# Fitting a nanobody to a CBM2 domain

The surface covered in this study was a patch of strands and loops on a CBM2 domain-containing protein from Micromonospora. It lay mostly near the end of the target sequence, with a smaller part from the middle.

Target sequence: MSATDTGEVAVSYKVLNEDGSSFRARLVVSNGSGESTDWRVELRFTGDVTGISASSGPGVSVTIKDRGWYLLSGTRPLDAGSQQTVQLRFSRTGGGEYPTLCTINGSACAVG

Starting nanobody: EVQLVESGGGLVQAGGSLRLSCVASGITLSTSPVAWYRQPPGNERDWVATIYKGDTIYADSVKGRFTVSRDNAKNTLYLQMNSLEPEDTATYYCWDQRHAIWGQGTLVTVSS

The predicted pose of the binder on its target:
Amino acid sequence: MSATDTGEVAVSYKVLNEDGSSFRARLVVSNGSGESTDWRVELRFTGDVTGISASSGPGVSVTIKDRGWYLLSGTRPLDAGSQQTVQLRFSRTGGGEYPTLCTINGSACAVG
Amino acid sequence: EVQLVESGGGLVQAGGSLRLSCVASGITLSTSPVAWYRQPPGNERDWVATIYKGDTIYADSVKGRFTVSRDNAKNTLYLQMNSLEPEDTATYYCWDQRHAIWGQGTLVTVSS
């Protein structure tokens, strides 16, 4: 399966740097469909991740479902053929910089 | 060459068990969240279980029946599936999140 093979919305997640109590990551949301669309990313971590902050030039919203369980969405639809980059900073108490679950509009996160 | 290869799928009667394997080459699984997903016939690919740094999490539909584990020396991810139900019928895929690599899948068919 690949979301990008069908012209769908896809996301990639990359760890930029880390230390013992925090790490930074970059989320890139790509709209490969033929129309403007909303996007929603679900990130679940083990209990080691305790907090999140997110920023993006076009705007991003974060909903906290539980500790280590976050929903992110753009504050406006993402134009056809465009990308949105979200800068993420997480606080943590243990090791681990990657989510145990990552979805984009309900589908597994893909390489962007 | 970077590759994930699943095996162990087949036909099994309801109530039975199967053990799936996913062997990685070209990458080291222990540094990444690694997961099993499954795609039932005619449906989207659904998350099943993830292991990362010794922590495991499971989709509600498989808790208590499926166990994910990893053998770092063999660079292999396992899925032990017990008490199989016809609804578990799907192609099962191995996913390495850090490298964004899918395996080719192995088909599991559970007959009633």

On the target, strands supplied R44, T100, L101, C102 and T103, while loops supplied T46, Y98, P99, G106 and A108 through V111. Numbering runs sequentially along each chain, without an antibody scheme, and residues below belong to the binder unless marked as the target's.

Binding was never measured, so every structure and outcome here is a computed prediction. Each round mutated the baseline, meaning the best design up to that point.

## Round 1: P33I and Q97I

In silico, the P33I/Q97I variant's affinity declined relative to the starting design. Branched hydrocarbon replaced a rigid proline in CDR1 and a polar amide in CDR3. Neither design could be placed reliably on the target, so contacts offered no explanation.

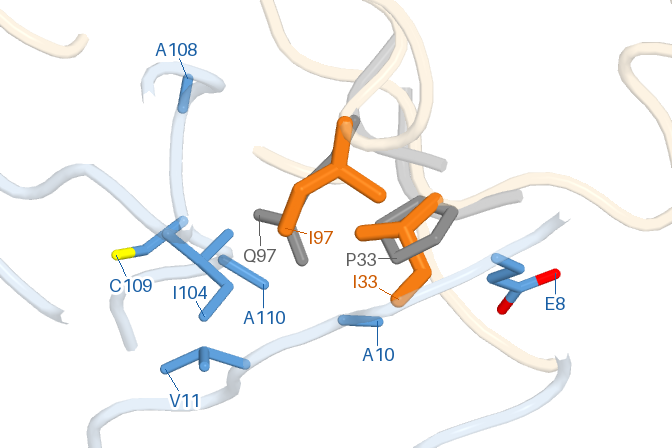
P33I and Q97I near target V11, I104 and C109, with the old binder laid onto the new pose, old side chains gray, new ones orange and target residues blue. In every panel, a dashed line is a polar contact in that particular model; the text follows the consensus of the predictions, so the two can differ.

## Round 2: K53L and R98I

With K53L and R98I in place, predicted binding was weaker than for the baseline. Positive charges in CDR2 and CDR3 gave way to hydrophobic groups, but the binding geometry remained uncertain, as did the cause.

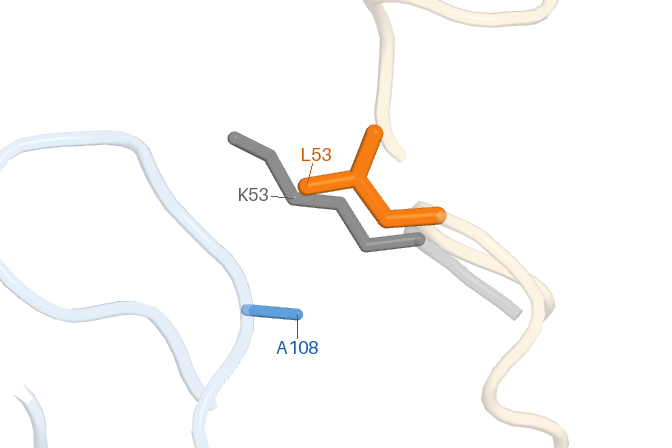
K53L near target A108, with the old binder laid onto the new pose.

## Round 3: V34I and I57L

Following V34I and I57L, the nanobody was predicted to bind more strongly, and it became the baseline. A credible pose emerged, with L57 in CDR2 against target R44 and T100, while I34 in CDR1 made no lasting contact. Leucine plausibly suited the arginine's hydrocarbon stem and the threonine's methyl group, although neither mutation was tested alone.

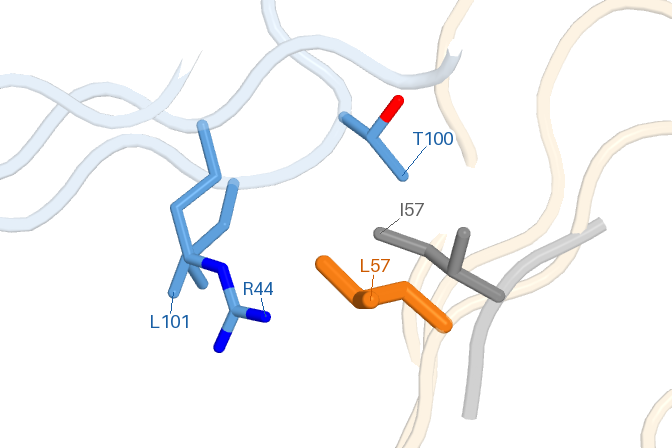
I57L beside target R44, T100 and L101.

## Round 4: P33E

The P33E variant was expected to bind far less tightly than the baseline. P33 had rested against target Y98, whereas the variant had no dependable pose. Proline rings pair well with aromatic rings, and a charged, flexible glutamate was probably a poor substitute.

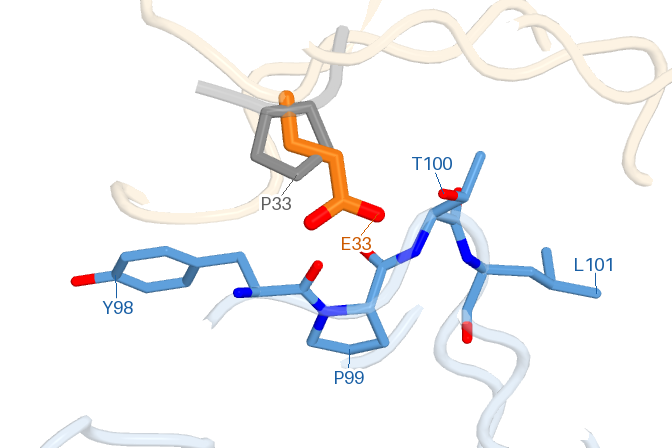
P33E laid onto the earlier pose, near target Y98, P99 and T100.

## Round 5: Y52W and R98Y

For Y52W with R98Y, the computed verdict was greatly weakened binding. Y52 had lain against target G96 and Y98, and R98 had both touched and hydrogen-bonded to that tyrosine. The variant's placement was unresolved. A bulkier ring at 52 or the loss of arginine could have been responsible.

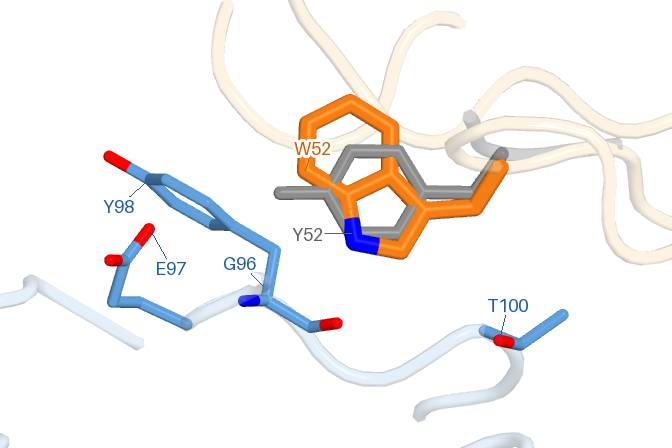
Y52W laid onto the earlier pose, near target G96 and Y98.

## Round 6: T28I and P33A

The T28I/P33A mutant showed sharply diminished binding in the model, with no settled pose. T28 in CDR1 had made no stable contact, while alanine removed the proline ring that met target Y98. Their effects could not be separated.

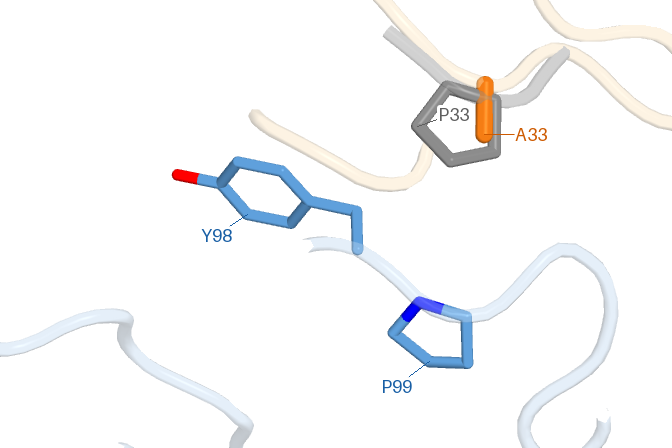
P33A laid onto the earlier pose, near target Y98 and P99.

## Round 7: T50N and Q97E

The computed affinity of the T50N/Q97E variant fell far below the baseline's. T50 had sat against target T100 and hydrogen-bonded to its backbone, while Q97 bonded to the backbone of target P99. No reliable pose remained. A proline backbone can only accept hydrogen bonds, so glutamate, lacking glutamine's donor, probably could not keep that link.

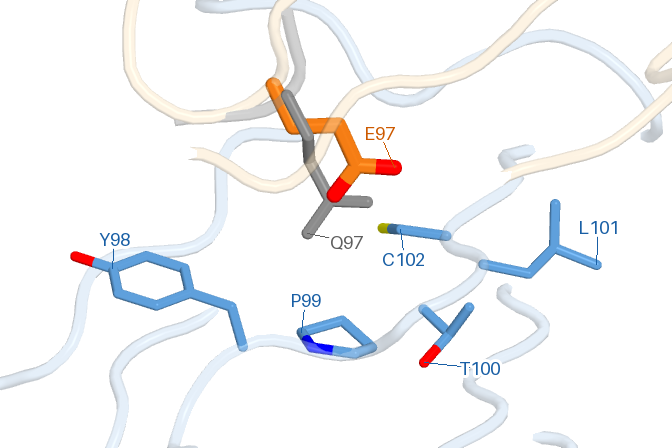
Q97E laid onto the earlier pose, near target P99, T100 and C102.

## Round 8: Y52F

With Y52F in place, modelled binding was much weaker. The tyrosine had contacted target G96 and Y98, and removing only its hydroxyl left the pose undetermined. That polar group apparently mattered, though the packing contacts did not reveal why.

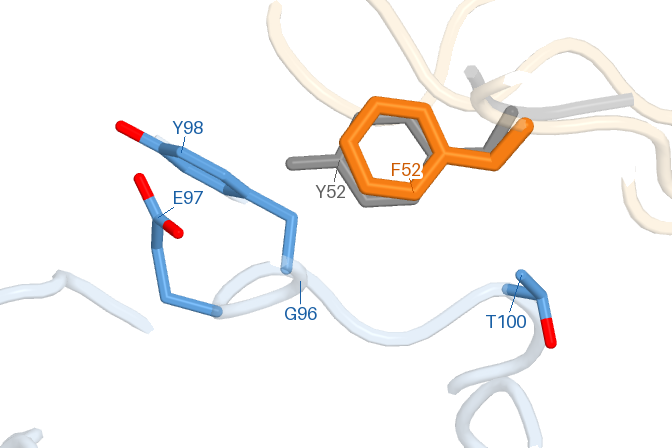
Y52F beside target G96, E97 and Y98.

## Round 9: D55E and Q97P

Following D55E and Q97P, the nanobody was predicted to bind far more weakly and could not be positioned with confidence. D55 in CDR2 had touched and hydrogen-bonded to target T46, and the longer glutamate may have overshot it. Proline, meanwhile, had no donor to replace Q97's bond to target P99.

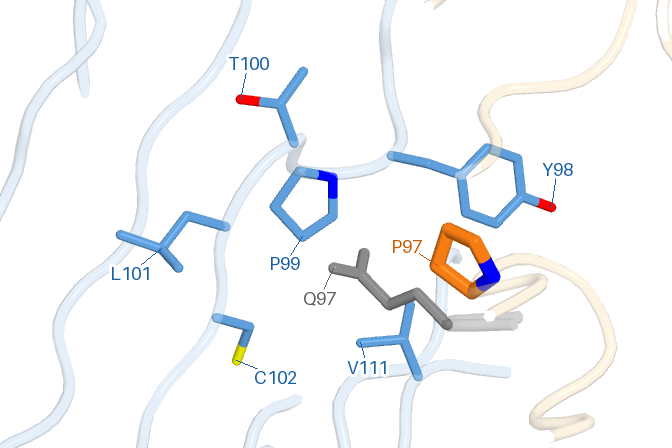
Q97P beside target P99, C102 and V111.

## Round 10: P33A and Q97D

The P33A/Q97D variant was expected to bind less tightly than the baseline. Its pose was uncertain, but it lacked both the ring that met target Y98 and the amide that bonded to target P99. Aspartate, shorter and negatively charged, was unlikely to restore that bond.

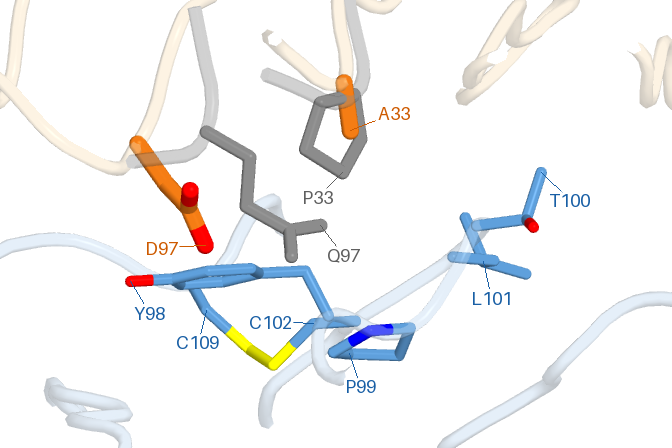
P33A and Q97D laid onto the earlier pose, near target Y98, P99 and C102.

## Round 11: R98H

For R98H, the prediction was greatly improved binding, and this variant became the baseline. Arginine's hydrogen bond and packing with target Y98 disappeared, and histidine only grazed target V111.

The nanobody also shifted. P33 moved from target Y98 to target T100, and framework W47 reached target R44. Y52 left target Y98, and T50 lost its bond to the backbone of target T100. Since histidine touched so little, the benefit probably came from the repositioning it allowed.

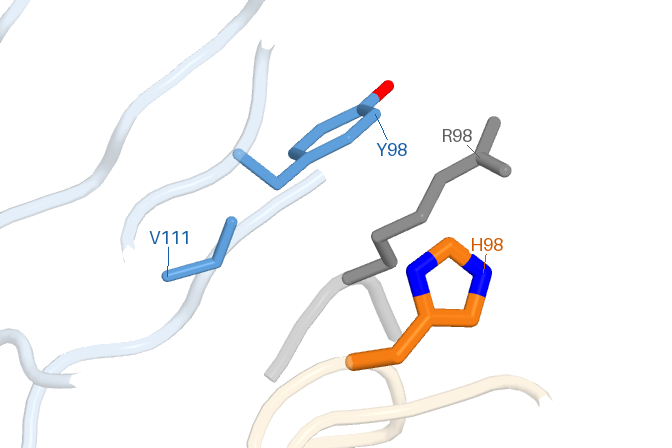
R98H with target Y98 and V111.

## Round 12: S30R and L57I

The S30R/L57I mutant had severely diminished predicted binding and no trustworthy pose. S30 in CDR1 had lacked a steady partner, whereas L57 had touched target R44, T46 and T100. The added charge, the altered branching at 57, or both might have unsettled the fit.

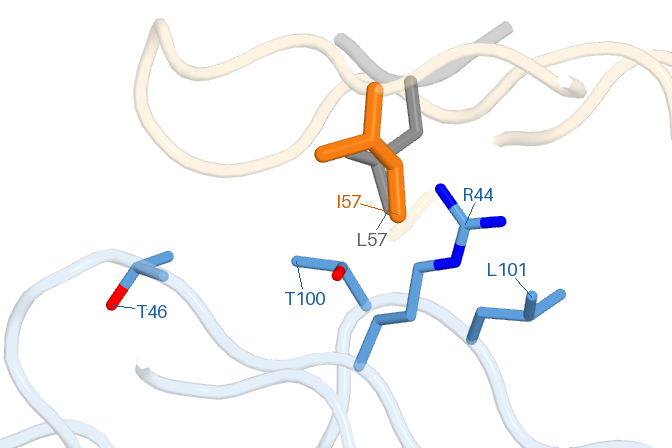
L57I beside target R44, T46 and T100.

## Round 13: P33A and L57I

In silico, the P33A/L57I variant's affinity improved greatly, making it the baseline. A33 kept proline's contact with target T100, and I57 retained target R44 and T100 while giving up target T46. Elsewhere, Y52 regained target Y98, W95 in CDR3 met target A110, and Q97 gained a hydrogen bond to the backbone of target T100.

The smaller alanine and reshaped residue 57 may together have let the loops settle better. Both mutations had appeared in losing combinations, so their value seemed to depend on the surrounding sequence.

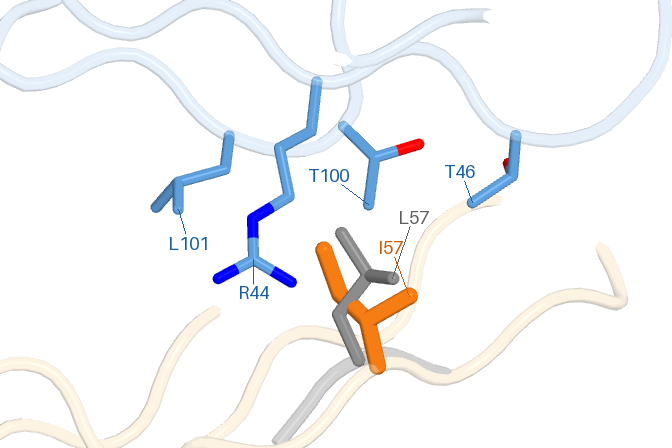
L57I with target R44, T46, T100 and L101.

## Round 14: Y52A

With Y52A in place, computed binding was far weaker than for the baseline, and the pose became doubtful. Y52 had spanned target Y98 and T100, which a lone methyl group presumably could not do.

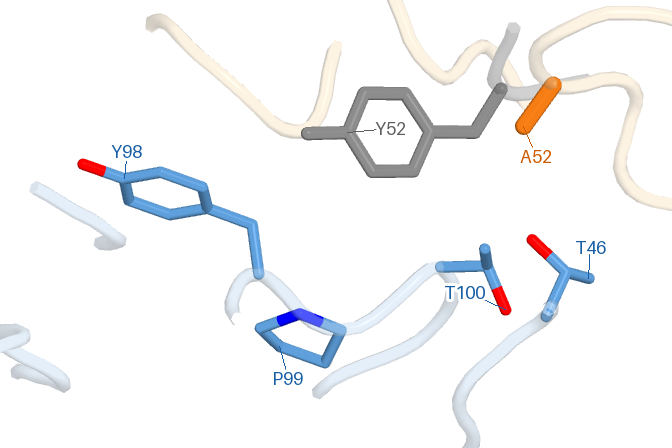
Y52A beside target T46, Y98 and T100.

## Round 15: S30R and H99R

Following S30R and H99R, the nanobody was predicted to bind much more weakly. Neither position held a steady contact before or after. However, packing was lost between W47 and target R44, W95 and target C109, and Q97 and target C102. This suggested an indirect effect, perhaps through loop shape or charge.

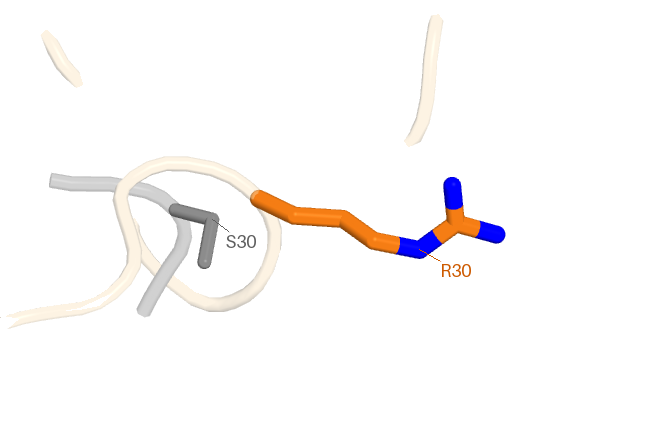
S30R, with no target residue near enough to draw.

## Round 16: Y52K and I57L

The Y52K/I57L variant was expected to bind far less tightly, and its placement was unclear. I57 had contacted target R44 and T100, as leucine had in earlier baselines. Lysine removed the ring lying against target Y98 and T100, a plausible cause that this pairing could not isolate.

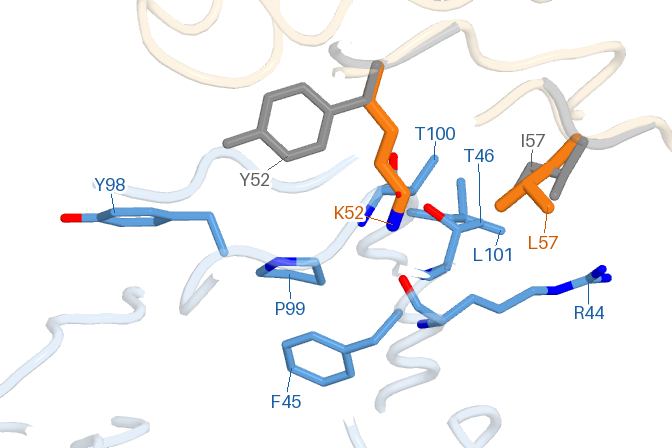
Y52K and I57L laid onto the earlier pose, near target R44, Y98 and T100.

## Round 17: S30R and T56I

For S30R with T56I, predicted binding was essentially unchanged, and the baseline stayed. Neither position engaged the target steadily in either design. This tolerance hinted that S30R alone did not explain the loss in round 15.

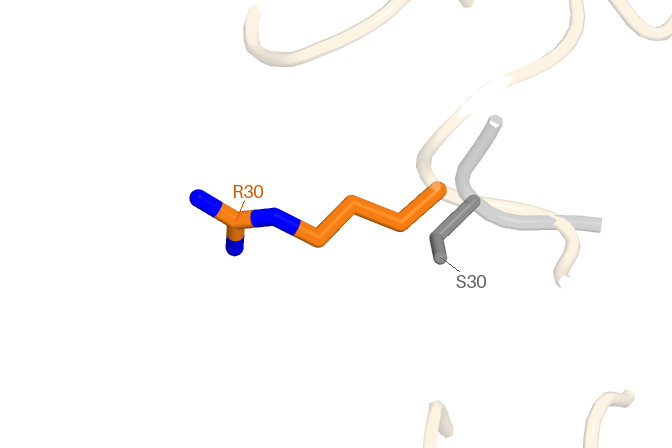
S30R, with no target residue within drawing distance.

## Round 18: W95I and Q97V

The W95I/Q97V mutant showed greatly diminished binding in the model and lacked a convincing pose. W95 had covered target A108, C109 and A110. Q97 had hydrogen-bonded to the backbone of target P99, T100 and C102, nestled against target L101, C102 and V111, and paired its own backbone with that valine's. Isoleucine offered less surface and valine no side-chain hydrogen bonds, so both changes could have hurt.

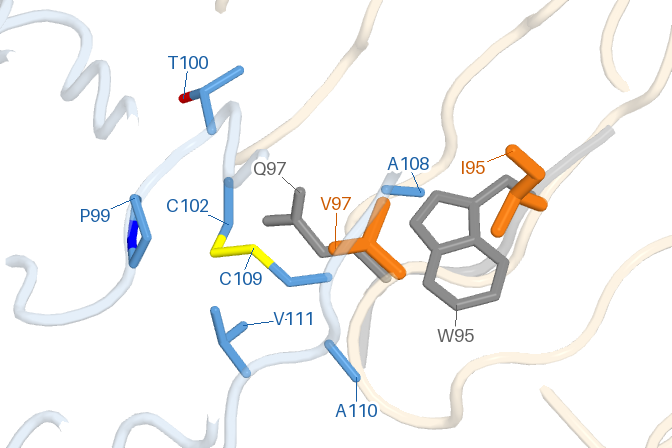
W95I and Q97V laid onto the earlier pose, near target P99, C102, C109 and V111.

## Round 19: Y52F

The Y52F variant's computed affinity declined steeply on this baseline too. Y52 had contacted target Y98 and T100, and phenylalanine again left the pose unresolved. An aromatic ring alone seemed insufficient, although no hydrogen bond to the target explained the hydroxyl's value.

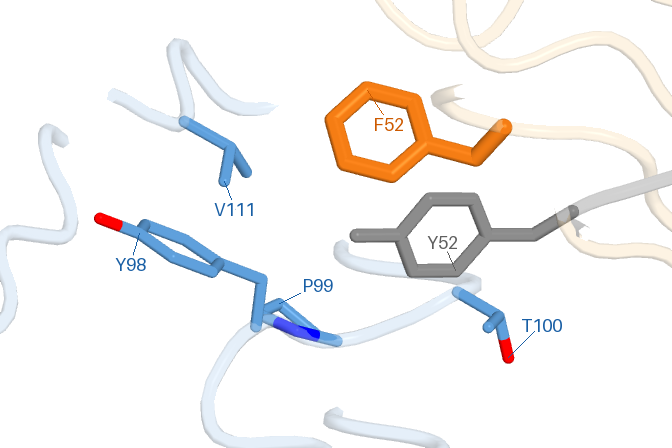
Y52F beside target Y98, P99 and T100.

## What the predictions favored

The best design came from round 13 and was predicted to bind far better than the start, with a confidently modelled interface. It carried P33A, V34I and R98H, position 57 having returned to isoleucine.

Final nanobody: EVQLVESGGGLVQAGGSLRLSCVASGITLSTSAIAWYRQPPGNERDWVATIYKGDTIYADSVKGRFTVSRDNAKNTLYLQMNSLEPEDTATYYCWDQHHAIWGQGTLVTVSS

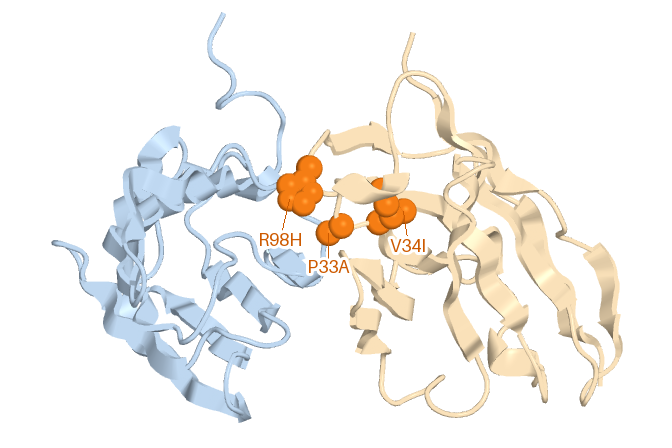
The final complex, with the target pale blue, the binder pale orange and the side chains changed by P33A, V34I and R98H as orange spheres.

In CDR3, the predictions favored a glutamine at 97 to hydrogen-bond with exposed target backbone, and a broad tryptophan at 95 over target A108 to A110. Every replacement of these fared worse, though always alongside another mutation. Histidine was preferred to arginine at 98, where it finally lay against target V111.

In CDR2, they favored tyrosine at 52 against target Y98 and T100, a short hydrogen-bonding aspartate at 55 for target T46, and a branched aliphatic residue at 57 against target R44 and T100. The small side chains of A33 and T50 also met target T100. The framework added aromatic surface, with W47 on target R44 and L101, and Y37 and W102 on target A108.

The predictions argued against replacing Y52, even with phenylalanine, placing glutamate at 33, removing the amide at 97, or introducing arginines at 30 and 99 together.